Substitutions in a minibinder against ribosomal protein uS10c

The binder covered the C-terminal strand of its target, the loop leading into that strand and the hydrophobic face of a neighbouring helix. The target was small ribosomal subunit protein uS10c from Thalassiosira pseudonana, and the binder was a 70-residue miniprotein. All structures and binding effects described here were computed, and none was measured.

Target sequence: MEIKPNEKIRVRLESFNHELLNTSCQKIMEITQNNNVDNVGVVSLPTDKRIYCVLRSPHVNKDSREHFEIRTHKRILEISYDSSVNIFDLLVKSDLPPGVLYRICLS

Starting binder: DNFKMEMILFKARDEKDGKLRTYVNVDIREKNKDGSIDYFEMIMVDGKIISMEAYSDEAKERYMKMLGLQ

A model of the two together, with the target as the first chain:
């Protein structure tokens, strides 16, 4: 069964930069409005915090092991989807900022 | 249900030439009535397919049409 009209899809946005995340959300909301896609809901998710020990290449002459914190900001946009609109094509062709990962799931 | 699709999209600069490129990874799984699973995996860079694997040629053609790539 293909995607039905008026189904909802979820776009999960992830970025290390909170300002980029805000910009991307605004751009996606503008894209959906300009293409007559229905209502968009926003759900903020907790920041994912991880501490990494980074090992540089084994050929580096200096001890390069470092510890740093990575914060991944996450947000979900829920888009009401009309099957007459190819959301895949819209997102791929859009001028979205770099440094943001977009995960789209349908089922 | 019997159909699942996940797409990952991001833009990043290519280290070799500094050019901003769009990367897309698509993963589709669909269960057929006979219990077999059609799968389709694709990686695209700037609209060009650089990797693609599917359960069959029929599955490949079906999902490429669904994505508007044919």
């Amino acid at each position: 069964m293909e995607i039905k009209p008026n189904e909802k899809i979820r776009v999960r946005l992830e970025s290390f930069n909170h300002e980029l995340l805000n910009t991307s959300c605004q751009k996606i909301m503008e894209i959906t409005q300009n293409n007559n896609v229905d209502n968009v809901g926003v759900v903020s998710l907790p920041t994912d915090k991880r501490i990494y020990c980074v090992l540089r290449s084994p050929h580096v002459n200096k001890d390069s092991r470092e510890h740093f914190e990575i914060r991944t900001h996450k947000r979900i946009l829920e888009i009401s989807y009309d099957s007459s609109v190819n959301i895949f094509d819209l997102l791929v062709k859009s001028d979205l900022p770099p440094g943001v990962l977009y995960r789209i799931c349908l089922s | 249900d019997n159909f699942k699709m996940e797409m990952i999209l991001f833009k990043a600069r290519d280290e070799k030439d500094g050019k901003l490129r769009t990367y897309v990874n698509v993963d589709i799984r669909e269960k057929n009535k006979d219990g077999s699973i059609d799968y389709f995996e694709m990686i695209m860079v700037d609209g060009k397919i650089i990797s693609m694997e599917a359960y069959s040629d029929e599955a490949k053609e079906r999902y490429m049409k669904m994505l508007g790539l044919q």

In the starting model, the binder's first strand paired with the target's strand, with binder Met5, Met7 and Leu9 making backbone hydrogen bonds to target Leu106, Ile104 and Tyr102. Each trial was compared with the baseline, meaning the best design up to that point. All substitutions were in the binder.

Trial 1 made Asp57→Glu, and predicted binding was essentially unchanged. Neither side chain at this helix position kept contact with the target. Binder Leu9 lost its contact with target Leu91, at no apparent cost, and the starting design remained the baseline.

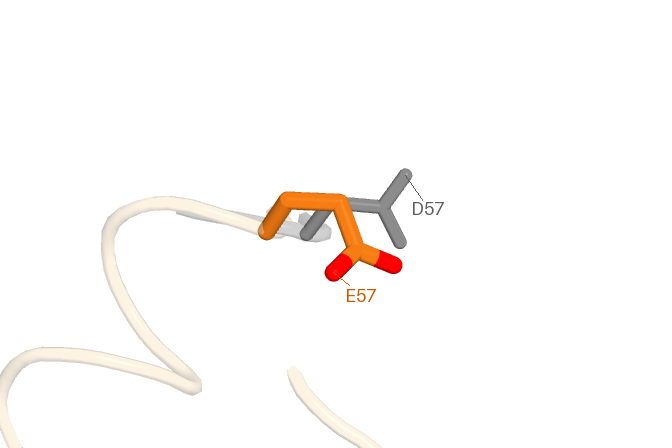
Asp57→Glu, with no target residue near enough to draw; close-ups show the old side chain in gray, the new in orange and target residues in blue. The close-ups each come from a single predicted structure, whose polar contacts are dashed; the description keeps to bonds found in a majority of the models.

Trial 2 combined Met7→Gln with Lys11→Leu, and predicted affinity fell sharply. Met7 had rested against target Phe88 and Ile104, while Lys11 had hydrogen-bonded to the backbone of target Ser94 and lain along Leu96 and Pro98. The variant could not be placed reliably. Leucine cannot make that side-chain hydrogen bond and glutamine is more polar than methionine, so either could have contributed.

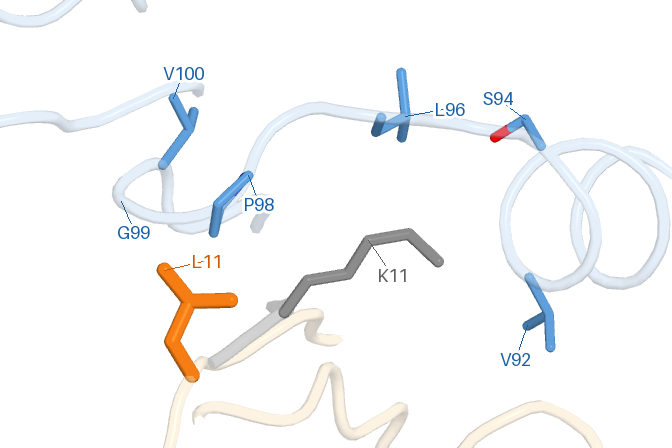
Lys11→Leu laid onto the earlier pose, near target Val92, Ser94, Leu96 and Pro98.

Trial 3, Glu6→Tyr with Leu9→Ala, gave a much poorer predicted binder. Glu6 had formed a salt bridge with target Arg103, and Leu9 had sat among target Leu91, Val92 and Tyr102. No dependable binding geometry emerged. Alanine would probably leave that hydrophobic patch underfilled, although its effect was not separated from the loss of the charge.

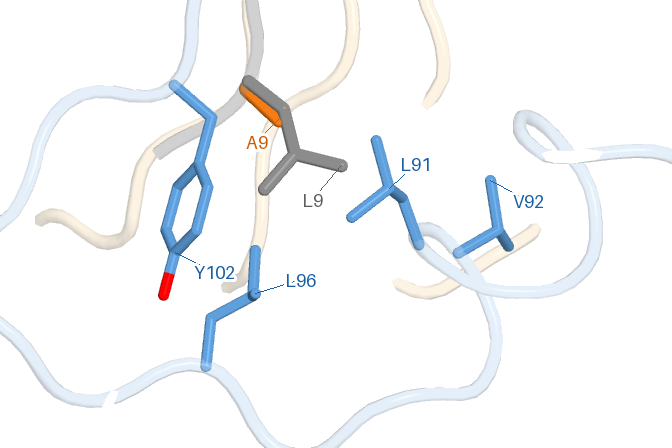
Leu9→Ala beside target Leu91, Val92, Leu96 and Tyr102.

With Phe3→Tyr and Lys11→Arg, trial 4 ranked about level with the baseline. Position 3 still only grazed the end of the target's strand. Arg11 kept the contacts with target Leu96 and Pro98, hydrogen-bonded to the backbone of Leu96 in place of Ser94, and added a salt bridge to Asp95. Binder Glu6 lost touch with target Cys105. Neither substitution was kept.

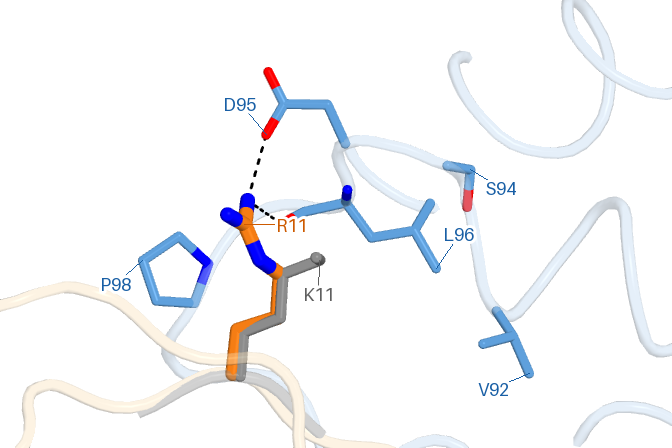
Lys11→Arg with target Ser94, Asp95, Leu96 and Pro98.

In trial 5, Lys11→Tyr alone reduced predicted binding. Lysine's hold on the target loop gave way to an uncertain placement of the binder. A rigid aromatic ring is probably a poor replacement for a flexible chain whose positive tip can reach backbone carbonyls.

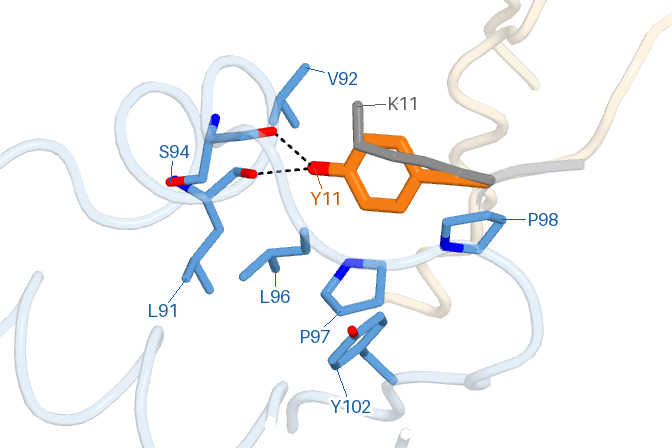
Lys11→Tyr near target Ser94, Leu96, Pro97 and Pro98.

Trial 6 made Glu6→Phe, and predicted affinity held steady. The ring touched target Cys105 but gave up the salt bridge to Arg103. Binder Phe10 gained target Leu101, while binder Ile8 and Leu9 lost Arg103 and Leu91, respectively. The salt bridge thus seemed replaceable here, and Glu6 stayed in the baseline.

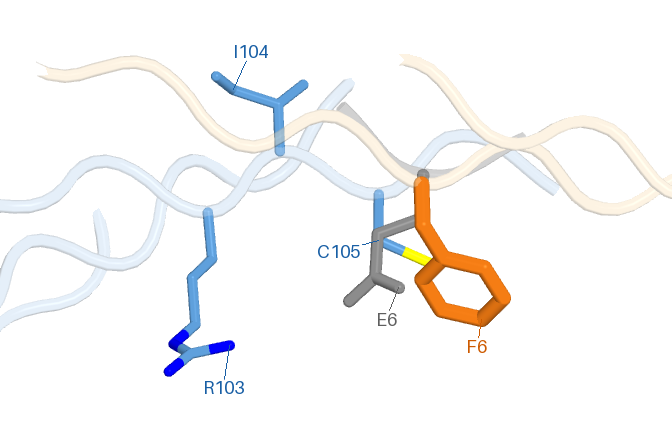
Glu6→Phe beside target Arg103, Ile104 and Cys105.

Trial 7 paired Met7→Arg with Tyr55→Lys, and the modelled interaction got stronger. Arg7 kept the backbone bond to target Ile104 and the contact with Phe88, but no longer packed against Ile104. Loop position 55 stayed clear of the target. The binder settled differently: its Lys4, Leu9 and Phe10 reached target Ser107, Phe88 and Gly99, respectively, while Lys11 left Pro98. Arginine can lay its long chain against an aromatic ring with its charge exposed, which may have suited this site, but the pair could only be credited jointly. Both entered the baseline.

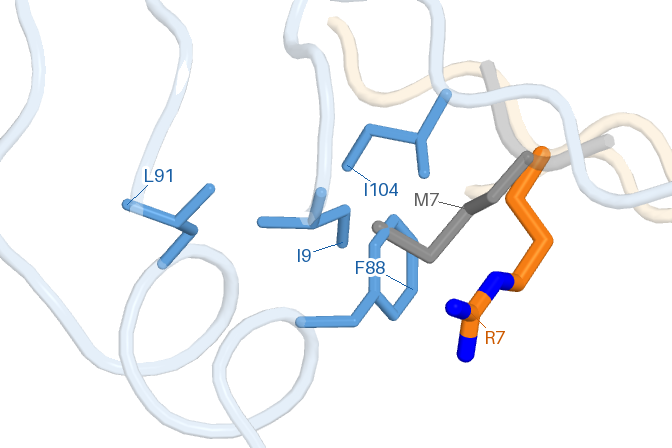
Met7→Arg with the target's Ile9, Phe88, Leu91 and Ile104.

Tyr23→Arg, in trial 8, improved predicted binding and was carried forward. Neither residue at this position on the binder's second strand made lasting contact with the target, so the contacts did not explain the gain.

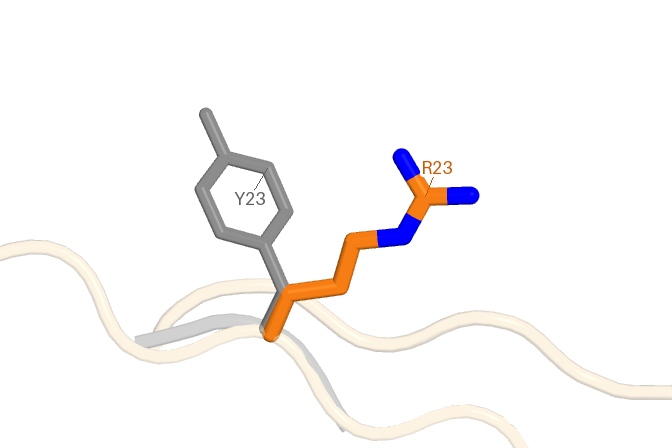
Tyr23→Arg, with no target residue close enough to show.

Trial 9 made Lys11→Glu and ranked far worse. In this baseline, Lys11 hydrogen-bonded to the backbone of target Val92 and Ser94, leaned on Leu96 and shared a backbone bond with Gly99. With glutamate, the complex had no trustworthy arrangement. A negative side chain would be expected to repel the carbonyls and nearby target Asp95.

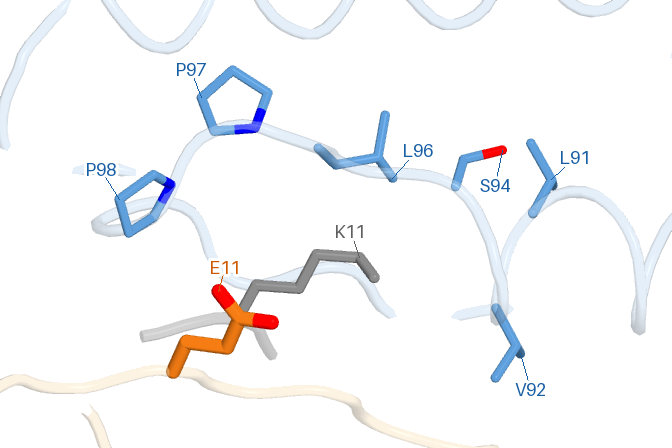
Lys11→Glu near target Val92, Ser94, Leu96 and Pro98.

In trial 10, Phe3→Met with Lys11→Arg greatly weakened the modelled interaction. Met3 lost phenylalanine's light touch on target Leu106 and Ser107. Arg11 looked well engaged, bonding to the backbone of target Val92, Ser94 and Leu96 and lying against Pro98. The contacts offered little explanation. Arg11 had been tolerated alongside Tyr3, which cast suspicion on Met3, but the baseline had also changed since then.

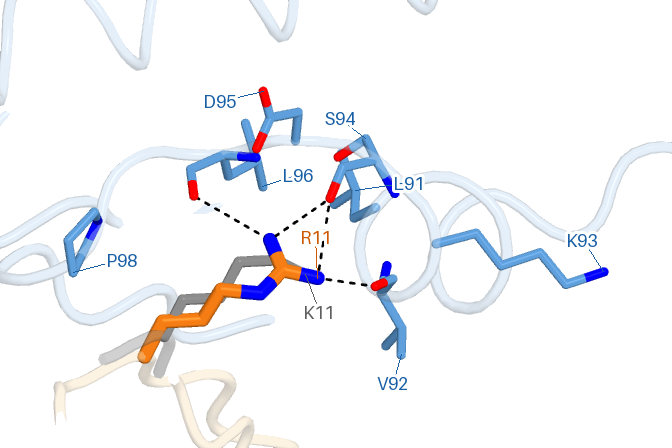
Lys11→Arg beside target Val92, Ser94, Leu96 and Pro98.

Trial 11 introduced Asp1→Ser and Leu9→Ile, and predicted affinity rose. Ile9 retained leucine's contacts with target Leu91, Val92 and Tyr102 and also reached Phe88, while binder Val24 gained target Val92. Ser1 only brushed target Ser107. Isoleucine's branched side chain favors strands and may have fitted this patch better, though it was not tested alone. The pair joined the baseline.

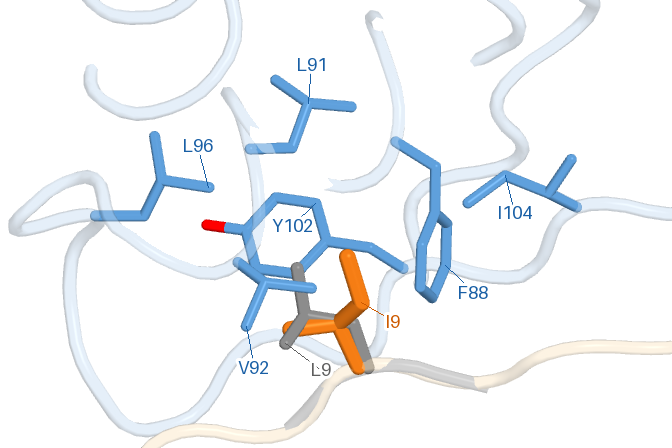
Leu9→Ile among target Phe88, Leu91, Val92 and Tyr102.

Lys4→Arg and Asp17→Thr, in trial 12, left predicted binding about the same. Arg4 lay against target Ser107 just as lysine had, and loop position 17 remained off the interface. Neither was adopted.

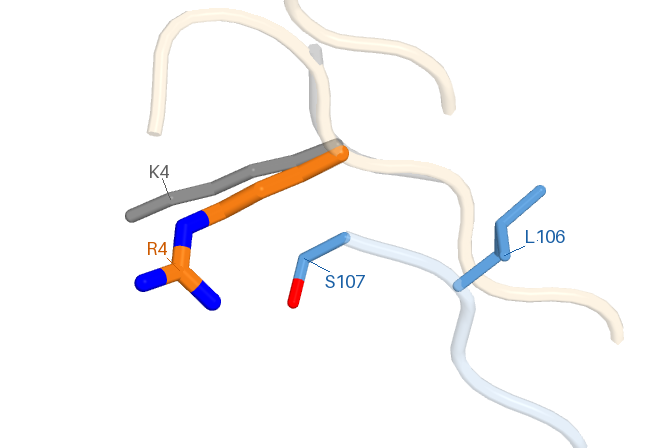
Lys4→Arg beside target Leu106 and Ser107.

Trial 13 combined Arg7→Met with Val45→Ile and produced a far poorer predicted binder. Methionine touched target Val92 and Ile104 as well as Phe88, while position 45 stayed away from the target. Binder Ile9 traded target Phe88 for Ile104, and binder Lys11 gained Pro98 but lost its bond to the Val92 backbone. The extra hydrophobic contact at position 7 came with a rearrangement of its neighbours.

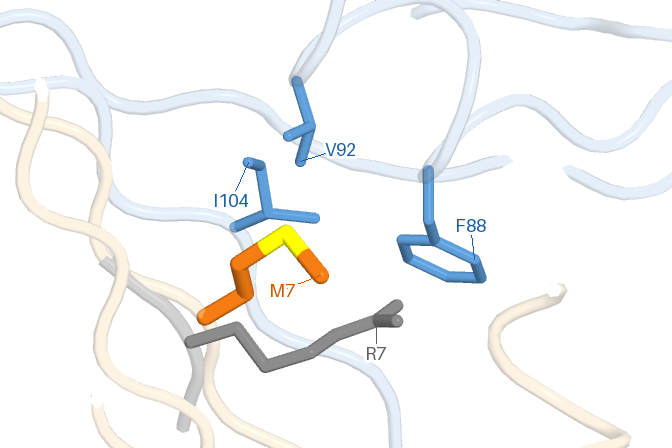
Arg7→Met with target Phe88, Val92 and Ile104.

Trial 14, Arg7→Met with Asp17→Thr, ranked worse. Met7 added packing against target Ile104, and Thr17 made no lasting contact. Binder Ser1 moved closer to target Ser107, but binder Ile9 and Val24 both lost target Phe88.

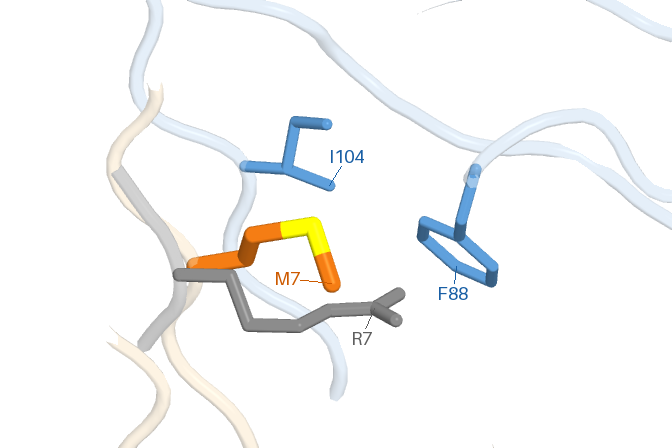
Arg7→Met beside target Phe88 and Ile104.

Trial 15 made Arg7→Met alone, and predicted affinity dropped steeply. Again methionine added Ile104 while binder Ile9 lost Phe88. Binder Phe10 also lost target Gly99, and binder Lys11 exchanged its Val92 hydrogen bond for contact with Pro98. This isolated the value of arginine in this baseline, and suggested that it helped seat the rest of the strand.

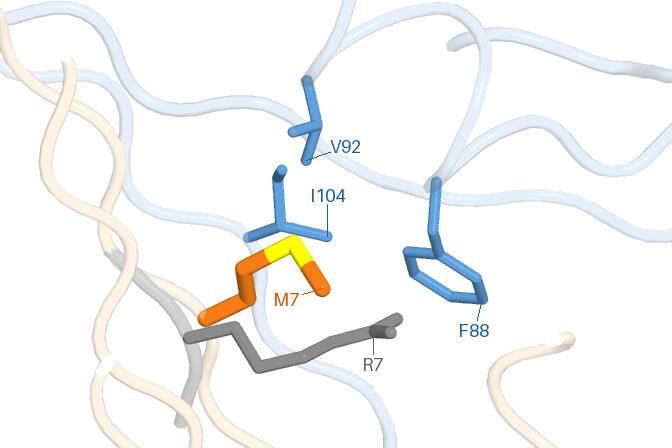
Arg7→Met near target Phe88, Val92 and Ile104.

With Phe3→Ala and Glu6→Asp in trial 16, predicted binding was greatly reduced. Ala3 no longer reached the target. The shorter Asp6 preserved the salt bridge to target Arg103 but lost Cys105, and binder Met5 lost its backbone bond to target Leu106. This end of the strand pairing may have frayed, though the responsible substitution was unclear.

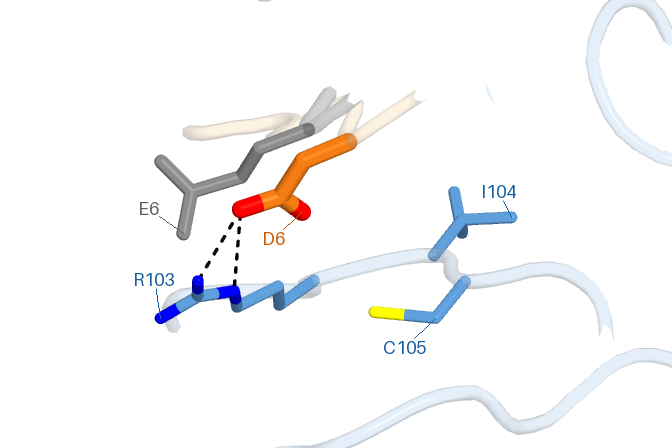
Glu6→Asp beside target Arg103, Ile104 and Cys105.

Trial 17 paired Arg7→Ile with Phe10→Leu, and the modelled interaction got much weaker. Like methionine, Ile7 added target Ile104 while binder Ile9 lost Phe88. Leu10 kept only Leu101 of the target stretch from Gly99 to Leu101 that phenylalanine had covered. Binder Lys11 gained Pro98 and a salt bridge to target Asp95, but lost its Val92 bond. Either substitution could have been costly.

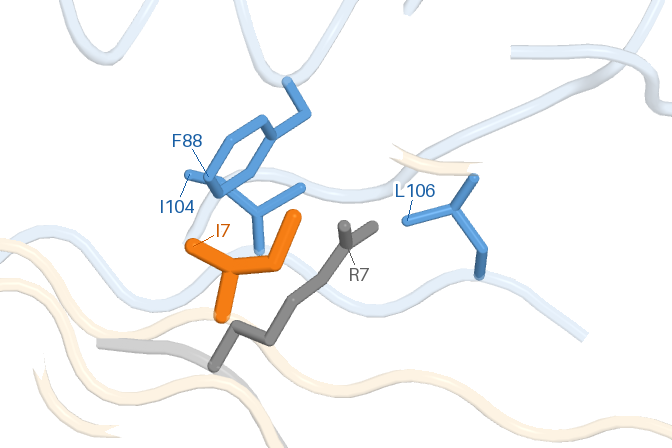
Arg7→Ile with target Phe88, Ile104 and Leu106.

Lys65→Arg, in trial 18, made no clear difference to predicted affinity and was not kept. It preserved the charge at a helix position where neither residue engaged the target.

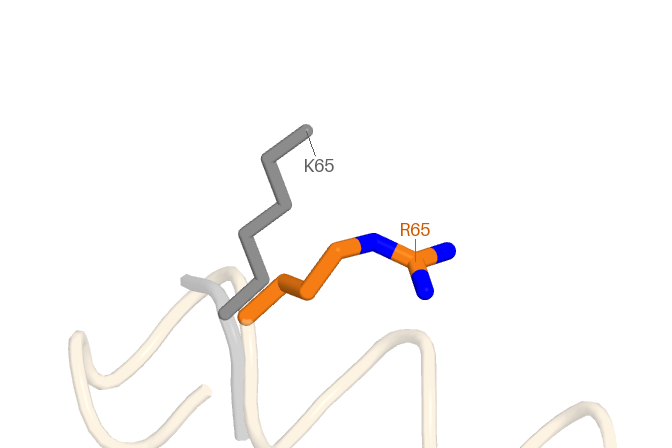
Lys65→Arg, with no target residue within drawing range.

Trial 19 made Lys11→Leu alone and ranked far worse. Leucine left the target loop for Val92 and Tyr102, and the strand slipped by two residues: binder Arg7, Ile9 and Leu11 now paired with target Leu106, Ile104 and Tyr102, leaving binder Met5 without its partner. Lysine's polar tip probably helped fix the register, whereas leucine could take over the hydrophobic site previously held by Ile9.

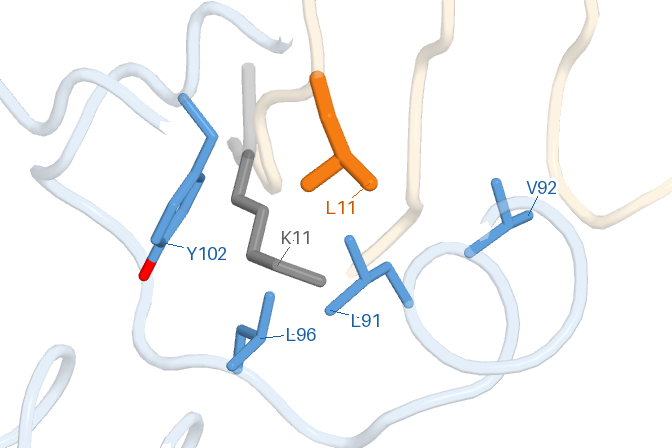
Lys11→Leu with the old binder laid onto the new pose, near target Leu91, Val92, Leu96 and Tyr102.

The best design overall came from trial 11 and carried Asp1→Ser, Met7→Arg, Leu9→Ile, Tyr23→Arg and Tyr55→Lys. It was a far better predicted binder than the start, with a confidently modelled interface.

Final binder: SNFKMERIIFKARDEKDGKLRTRVNVDIREKNKDGSIDYFEMIMVDGKIISMEAKSDEAKERYMKMLGLQ

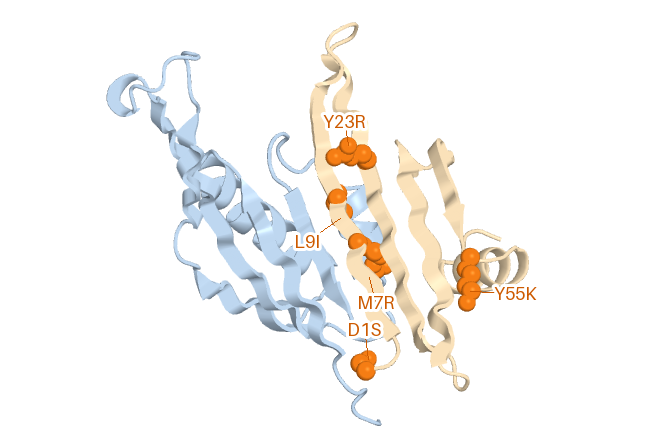
The final complex, with the target in pale blue, the binder in pale orange and side chains differing from the start as orange spheres.

For this target, the predictions favored a binder strand held in register by backbone bonds from positions 5, 7, 9 and 11. They favored arginine at 7 against target Phe88, a substantial aliphatic residue such as isoleucine at 9 among target Phe88, Leu91, Val92 and Tyr102, and lysine at 11 reaching the backbone of target Val92 and Ser94. Binder Glu6, Ile8 and Phe10 covered the other face of the target's strand, with Leu20 and Val24 adding hydrophobic support from the second strand. Arg23 helped for reasons the contacts did not show.

The predictions argued against returning position 7 to methionine and against leucine, tyrosine or glutamate at 11, where arginine gave mixed results. Smaller side chains at 3, 6, 9 and 10 also warranted caution, although each was tried only alongside another substitution.